The target was the anti-sigma factor antagonist from Fluviicola.

Target sequence: MSTRFEITKSSNFVLVKISGRIISDEGLSDALDQIEKSVSADLKAVLCDCSKLEYCNSTGLNFFVRILTRARKTGLDCVLVNLQPTVKKLFEISKLNEIFSCFNSTEEVEAKFNKEK

Starting binder sequence: SPEERALNKAWRKMKRLFQKILRLKAEHPGMSPKEILDELEDEIEEVDKSFLEVLGDYEDPGLIDRVALSVASADPEEVKLLRAAFMGEPLQ

Predicted structure:
């Protein structure tokens, strides 16, 4: 039942790999702090890889909005990749898919941001 | 931070709105999505104002109305997902 976060930095992104289930606020503040420490103005976006995120509830949806607002403070976009069907449906019903850019792969995101160079 | 407190407050209001919509759907199965939105008009407006303060350019006029309509129009399988996510009911 635990959520795991793997946060790494590349030339264009803070990559946030999320796995498990987000059903409580446990560990979320620490993850947000780590993301904030990793962002810098020379990056393009915070990229959330949701390929191993099996479920999230309202706390999890709020967590993604918190990532967006923190990325926005530094001028970065926040993009999601590989949403699984259940979480994707929750984003669609709650219209969060209108606020976030959602992609089917990391390669699509890289293509978009490399084209803009 | 003030931005974090405002976001948490806005999200709490949205969660309450979703819960009210889902309760109306369960308790009054004859109410249409439009009737549900009319019943909750003041709360929808309050949530919209709260999210405009937090999301700024990411929220457009009518976003929260579209969100509320989407929840009010949810089919039975979508209702199961929403009840699990926003009311704590088990997914299984």
């Amino acid at each position: 039942m635990s959520t795991r976060f793997e946060i790494t930095k590349s030339s264009n992104f803070v990559l946030v790999k999320i796995s498990g289930r987000i059903i409580s606020d446990e560990g979320l503040s620490d993850a947000l702090d780590q993301i904030e420490k990793s962002v810098s103005a020379d990056l393009k976006a915070v990229l959330c890889d949701c390929s191993k995120l099996e479920y999230c509830n309202s706390t999890g949806l709020n967590f993604f909005v918190r990532i967006l607002t923190r990325a926005r403070k530094t001028g970065l976009d926040c993009v999601l990749v590989n949403l699984q069907p259940t979480v994707k449906k929750l984003f669609e019903i709650s219209k969060l898919n209108e606020i976030f850019s959602c992609f089917n792969s990391t390669e699509e995101v890289e293509a978009k941001f490399n084209k803009e160079k | 931070s003030p931005e974090e407190r405002a976001l948490n407050k806005a999200w709490r209001k949205m969660k309450r709105l979703f819960q009210k919509i889902l309760r109306l759907k369960a308790e009054h199965p004859g109410m249409s999505p439009k009737e549900i939105l009319d019943e909750l008009e003041d709360e929808i407006e309050e949530v919209d104002k709260s999210f405009l303060e937090v999301l700024g350019d990411y929220e457009d006029p009518g976003l929260i109305d579209r969100v509320a309509l989407s929840v009010a129009s949810a089919d039975p399988e979508e209702v199961k997902l929403l009840r699990a996510a926003f009311m704590g009911e088990p997914l299984q």

All structures and binding outcomes described here were predicted by computation, and none was measured.

## Design 1: Ala85Tyr

The predicted binding verdict for Ala85Tyr in the binder was far worse than for the starting design. In helix 4, Ala85 had hydrogen-bonded through its backbone to target Tyr55 and Ser58 and nestled against Asn57 and Leu90. With tyrosine, the complex could not be modelled reliably, suggesting that a ring did not fit where the backbones came so close. The starting design remained the current lead.

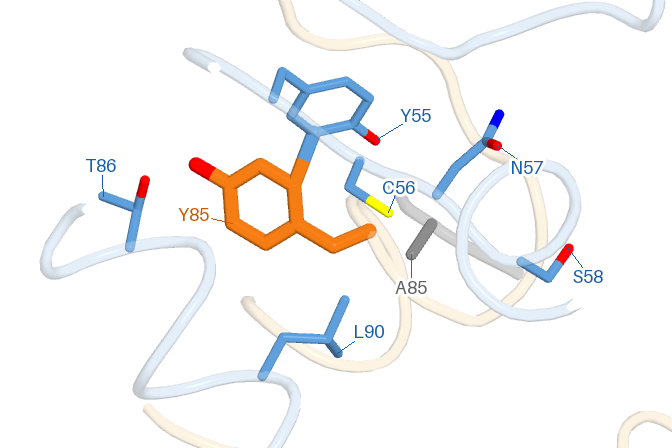
Ala85Tyr is shown with the old side chain in gray, the new one in orange and target residues, including Tyr55, Asn57, Ser58 and Leu90, in blue. The close-ups each come from a single predicted structure, whose polar contacts are dashed; a bond that most other predictions lack is treated as absent in the text.

## Design 2: Tyr58Trp

With Tyr58Trp in place, predicted binding rose. The tyrosine in this binder loop had rested against target Arg72, and tryptophan kept that contact while also reaching Ile99. Elsewhere, binder Asn8 gained a hydrogen bond to target Asn62. Either addition may have helped, and this design became the current lead.

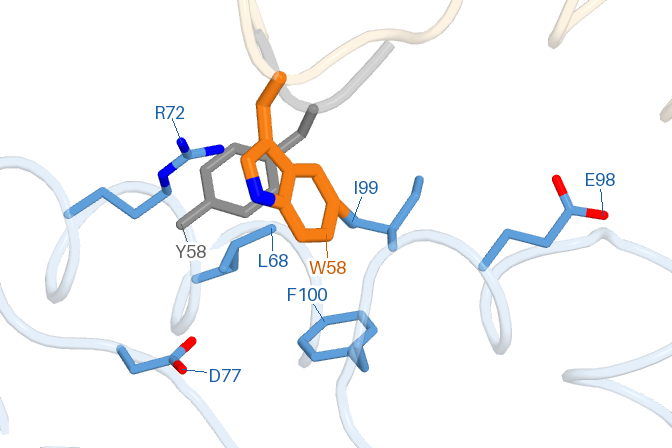
Tyr58Trp is shown with target residues including Leu68, Arg72 and Ile99.

## Design 3: Leu63Ser

Computed affinity following Leu63Ser decreased sharply relative to the current lead. Leu63, in binder helix 3, had lain against target Ile99, whereas serine made no lasting contact. Binder Phe18 also lost touch with target Ser94. A small polar side chain probably left this hydrophobic patch uncovered, and the edit was dropped.

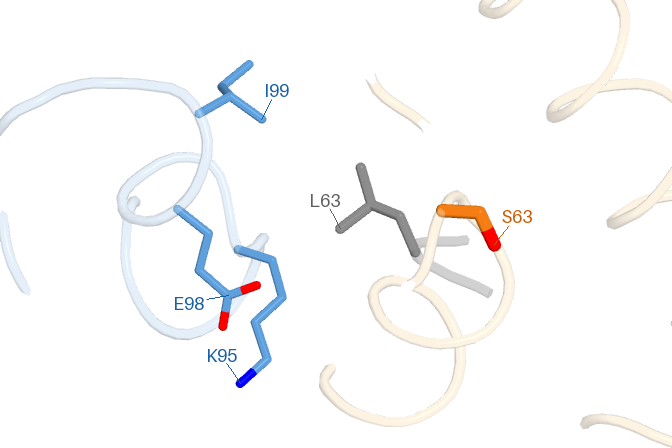
Leu63Ser is shown with target Lys95, Glu98 and Ile99.

## Design 4: Arg66Glu and Leu81Met

For Arg66Glu with Leu81Met, the predicted verdict was much weaker binding, and neither was kept. In binder helix 3, the salt bridge from Arg66 to target Glu98 gave way to neighbouring negative charges. In helix 4, Leu81 had touched target Lys89, and methionine reached Thr86 and Leu90 as well. Binder Asn8 lost its hydrogen bond, while target Tyr55 lost its hydrogen bond with binder Ala85 and its contact with binder Leu91. Repulsion was a plausible cause, but this design could not separate the edits.

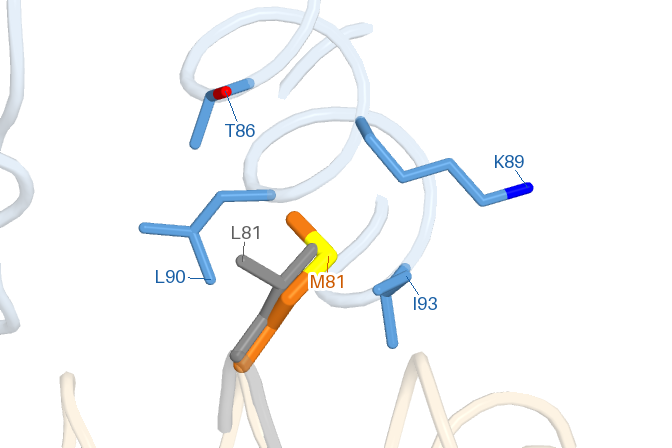
Leu81Met is shown with target Thr86, Lys89, Leu90 and Ile93.

## Design 5: Phe86Thr

With Phe86Thr in place, modelled binding fell steeply. Phe86, in binder helix 4, had covered target Ser58 and Leu61, but threonine only grazed Ser58. Binder Trp11 traded its hydrogen bond to the target Ser58 backbone for one to Asn62 and picked up target Val65 and Leu96. That apparently could not make up for the missing ring, so Phe86 stayed.

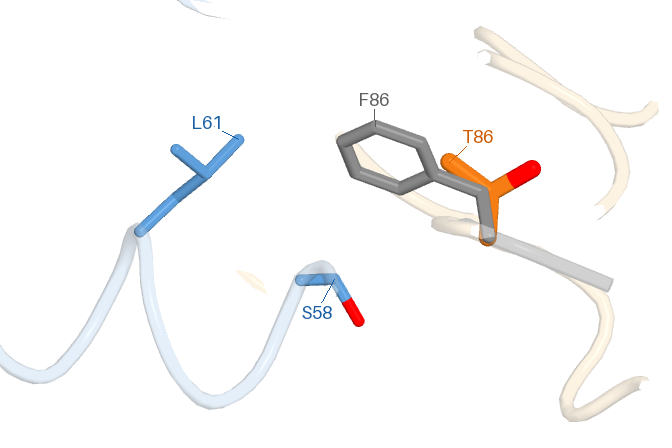
Phe86Thr is shown with target Ser58 and Leu61.

## Design 6: Leu55Glu

Predicted affinity following Leu55Glu was maintained at about the level of the current lead. Leu55, in binder helix 2, had only brushed target Thr69 and Arg72, and glutamate formed no persistent contact. There was probably little to lose here, and the edit was not carried forward.

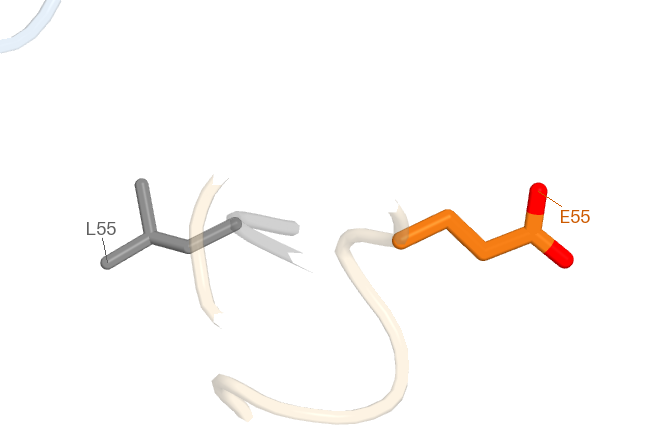
Leu55Glu is shown with the old binder overlaid on the new pose and no target residue near enough to draw.

## Design 7: Ser70Val and Glu78Asp

The computed verdict on Ser70Val with Glu78Asp was that binding worsened greatly. Ser70, in binder helix 3, had hydrogen-bonded to the backbone of target Ile93. Valine, which has no hydroxyl, instead leaned on target Ile93 and Lys95. In helix 4, the shorter aspartate preserved Glu78's salt bridge to target Lys89 and its contact with Ile93, which binder Leu81 now also touched. The lost hydrogen bond may have mattered, but neither edit was tested alone, and both were dropped.

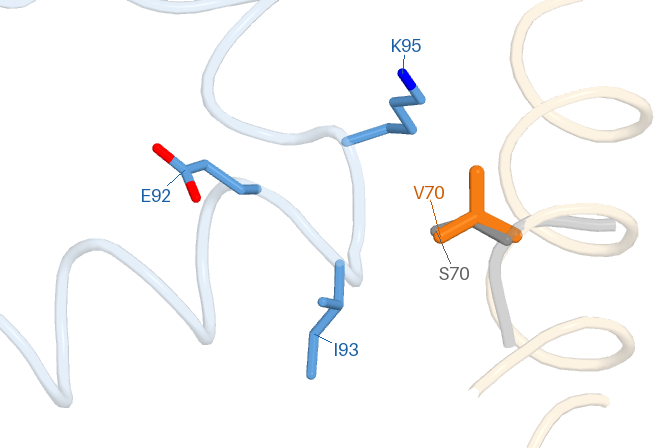
Ser70Val is shown with target Glu92, Ile93 and Lys95.

## Design 8: Ala85His

With Ala85His in the binder, predicted binding fell far below that of the current lead. No dependable bound arrangement emerged to replace alanine's close fit against target Asn57, Ser58 and Leu90. Histidine, though smaller than tyrosine, was probably still too bulky, and alanine was retained.

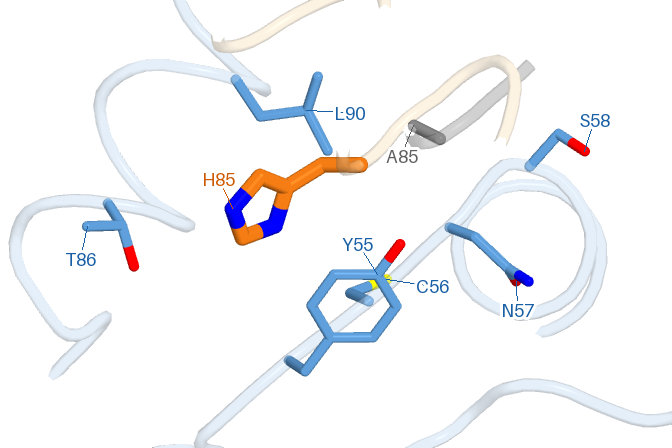
Ala85His is shown with target residues including Tyr55, Asn57, Ser58 and Leu90.

## Design 9: Ala85Leu

The binder's expected affinity following Ala85Leu decreased greatly, and the edit was discarded. Its placement on the target again became uncertain, so no new contacts could be assigned. Since leucine is neither aromatic nor polar, size seemed the common problem, perhaps preventing the backbone hydrogen bonds to target Tyr55 and Ser58.

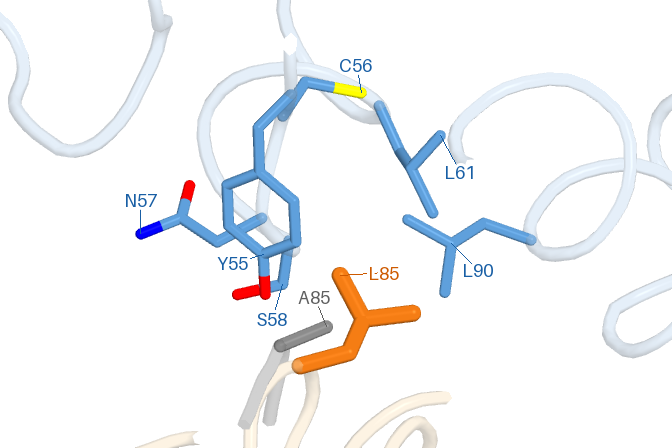
Ala85Leu is shown with target residues including Tyr55, Ser58, Leu61 and Leu90.

## Design 10: Leu40Phe

The predicted verdict for Leu40Phe was weaker binding, so leucine stayed. Neither side chain at this position in binder helix 2 made sustained contact with the target, yet binder Ala85 lost its backbone hydrogen bond to target Tyr55. Direct contacts did not explain the result, although the ring may have disturbed the binder's own packing.

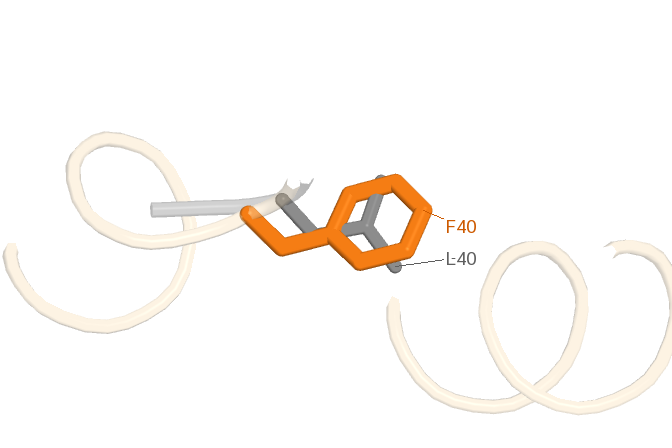
Leu40Phe is shown with no target residue close enough to appear.

## Design 11: Leu91Pro

With Leu91Pro in place, computed binding stayed roughly level. Leu91, in the loop at the binder's C-terminal end, had rested on target Tyr55, and proline gave up that contact. It therefore appeared to contribute little. The current lead was unchanged.

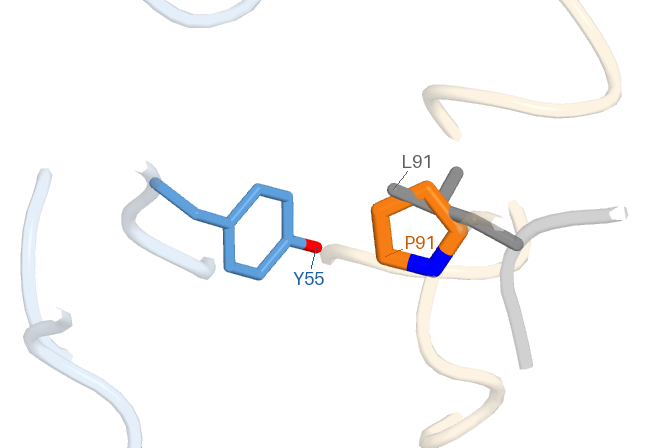
Leu91Pro is shown with target Tyr55.

## Design 12: Leu55Ile and Ala85Leu

Modelled affinity following Leu55Ile and Ala85Leu, in binder helices 2 and 4, decreased sharply against the current lead. The complex was too uncertain to read contacts at either position. Ala85Leu alone had already caused a large predicted loss, so Leu55Ile evidently offered no rescue, though its own effect remained unknown. Neither was kept.

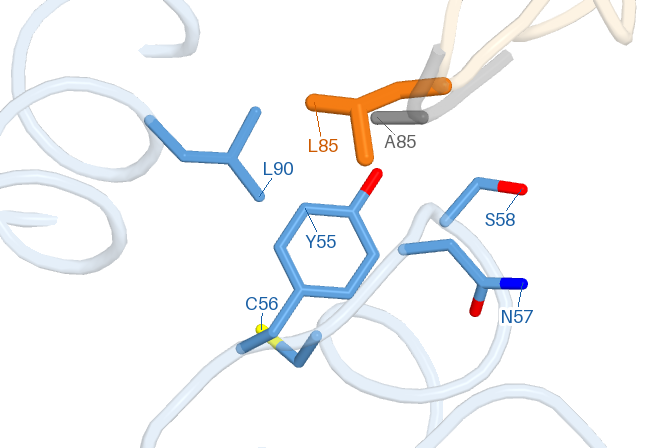
Ala85Leu is shown with target Tyr55, Cys56, Asn57, Ser58 and Leu90.

## Design 13: Trp11Lys

For Trp11Lys, the computed verdict was far poorer binding. Trp11, in binder helix 1, had hydrogen-bonded to the backbone of target Ser58 and lain across Ser58, Leu61 and Asn62. With lysine, no credible complex was obtained. A flexible, charged chain presumably could not replace a broad ring with a fixed hydrogen-bond donor, and Trp11 stayed.

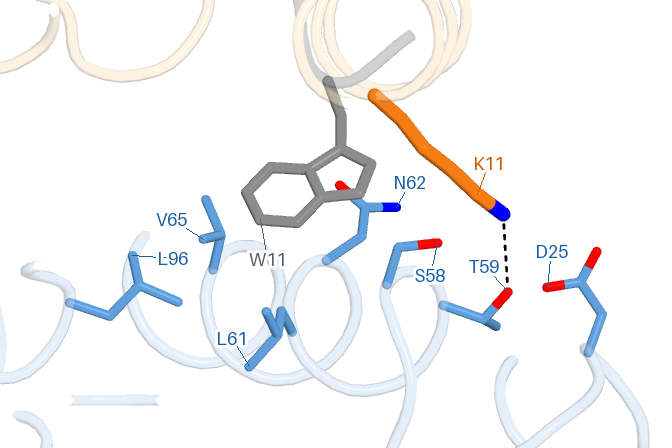
Trp11Lys is shown with target residues including Ser58, Leu61 and Asn62.

## Design 14: Arg66Glu

With Arg66Glu alone in the binder, predicted binding fell steeply, and the edit was dropped. The salt bridge to target Glu98 disappeared, leaving only a glancing contact with target Lys95. Charge reversal was thus enough for a large loss without Leu81Met, probably because target Glu98 favored a positive partner.

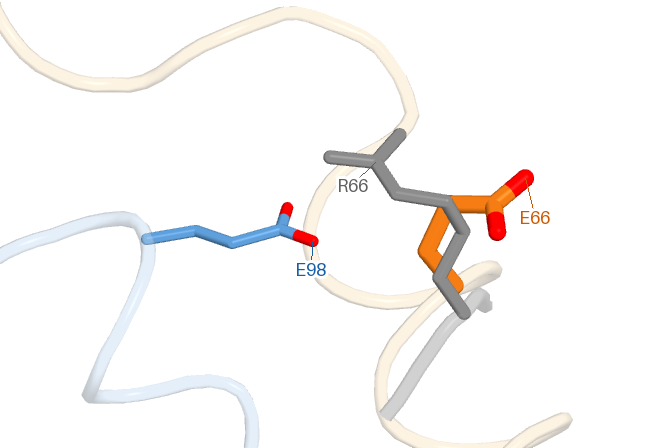
Arg66Glu is shown with target Glu98.

## Design 15: Leu63Phe

Predicted affinity following Leu63Phe increased over the current lead. In binder helix 3, phenylalanine kept leucine's contact with target Ile99 and added Lys95. Together with the serine result, this suggested that the site rewarded a larger nonpolar surface. The design, carrying Tyr58Trp and Leu63Phe, became the current lead.

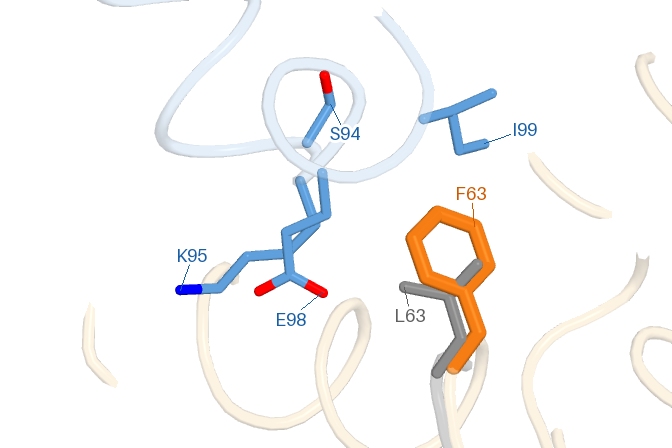
Leu63Phe is shown with target Ser94, Lys95, Glu98 and Ile99.

## Design 16: Trp58Tyr and Glu59Val

The predicted verdict on Trp58Tyr with Glu59Val was improved binding. In this binder loop, the restored tyrosine touched target Leu68, Arg72 and Ile99, just as tryptophan had in the current lead. Binder Glu59 had made no consistent contact, whereas valine reached target Ile99, and binder Leu55 also settled against target Val65. The added hydrophobic contacts may explain the gain, but neither edit could be credited alone. Both were kept.

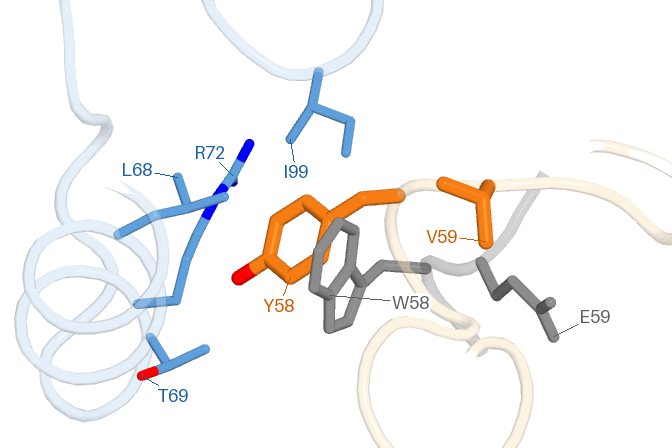
Trp58Tyr and Glu59Val are shown with target Leu68, Thr69, Arg72 and Ile99.

## The resulting binder

Design 16 was the best overall, with a confidently modelled interface and far better predicted binding than the start. Because binder position 58 had returned to tyrosine, its net edits were Glu59Val and Leu63Phe.

Final sequence: SPEERALNKAWRKMKRLFQKILRLKAEHPGMSPKEILDELEDEIEEVDKSFLEVLGDYVDPGFIDRVALSVASADPEEVKLLRAAFMGEPLQ

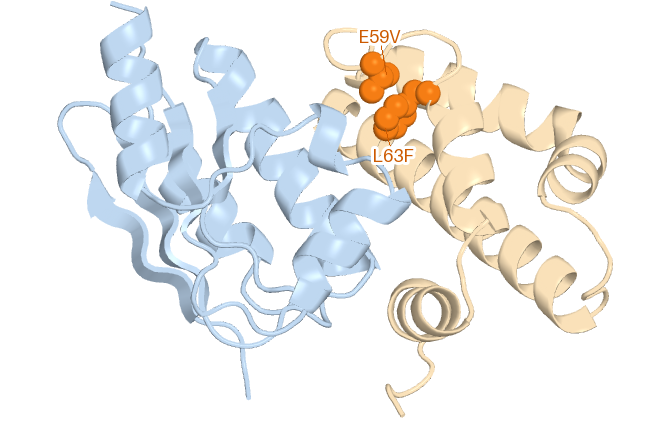
The whole final complex is shown with the target in pale blue, the binder in pale orange and side chains that differ from the start as orange spheres.

## What the predictions favored

Around target Ser58 and Leu61, the predictions favored large aromatics at binder positions 11 and 86, together with a small residue at 85, where alanine allowed backbone hydrogen bonds. Around target Ile99, they favored hydrophobic cover from the binder: phenylalanine at 63 and an aromatic at 58, with tyrosine there and valine at 59 the best combination tried.

Among polar contacts, they favored binder Arg66 opposite target Glu98. Keeping binder Ser70 by the target Ile93 backbone and binder Glu78 by target Lys89 was also preferred, though these were only edited together. Binder positions 55 and 91 tolerated glutamate and proline, respectively.

The binder edits to avoid, according to the predictions, were added bulk at 85, loss of the ring at 11 or 86, a small polar residue at 63, a negative charge at 66 and, less severely, phenylalanine at 40, away from the interface.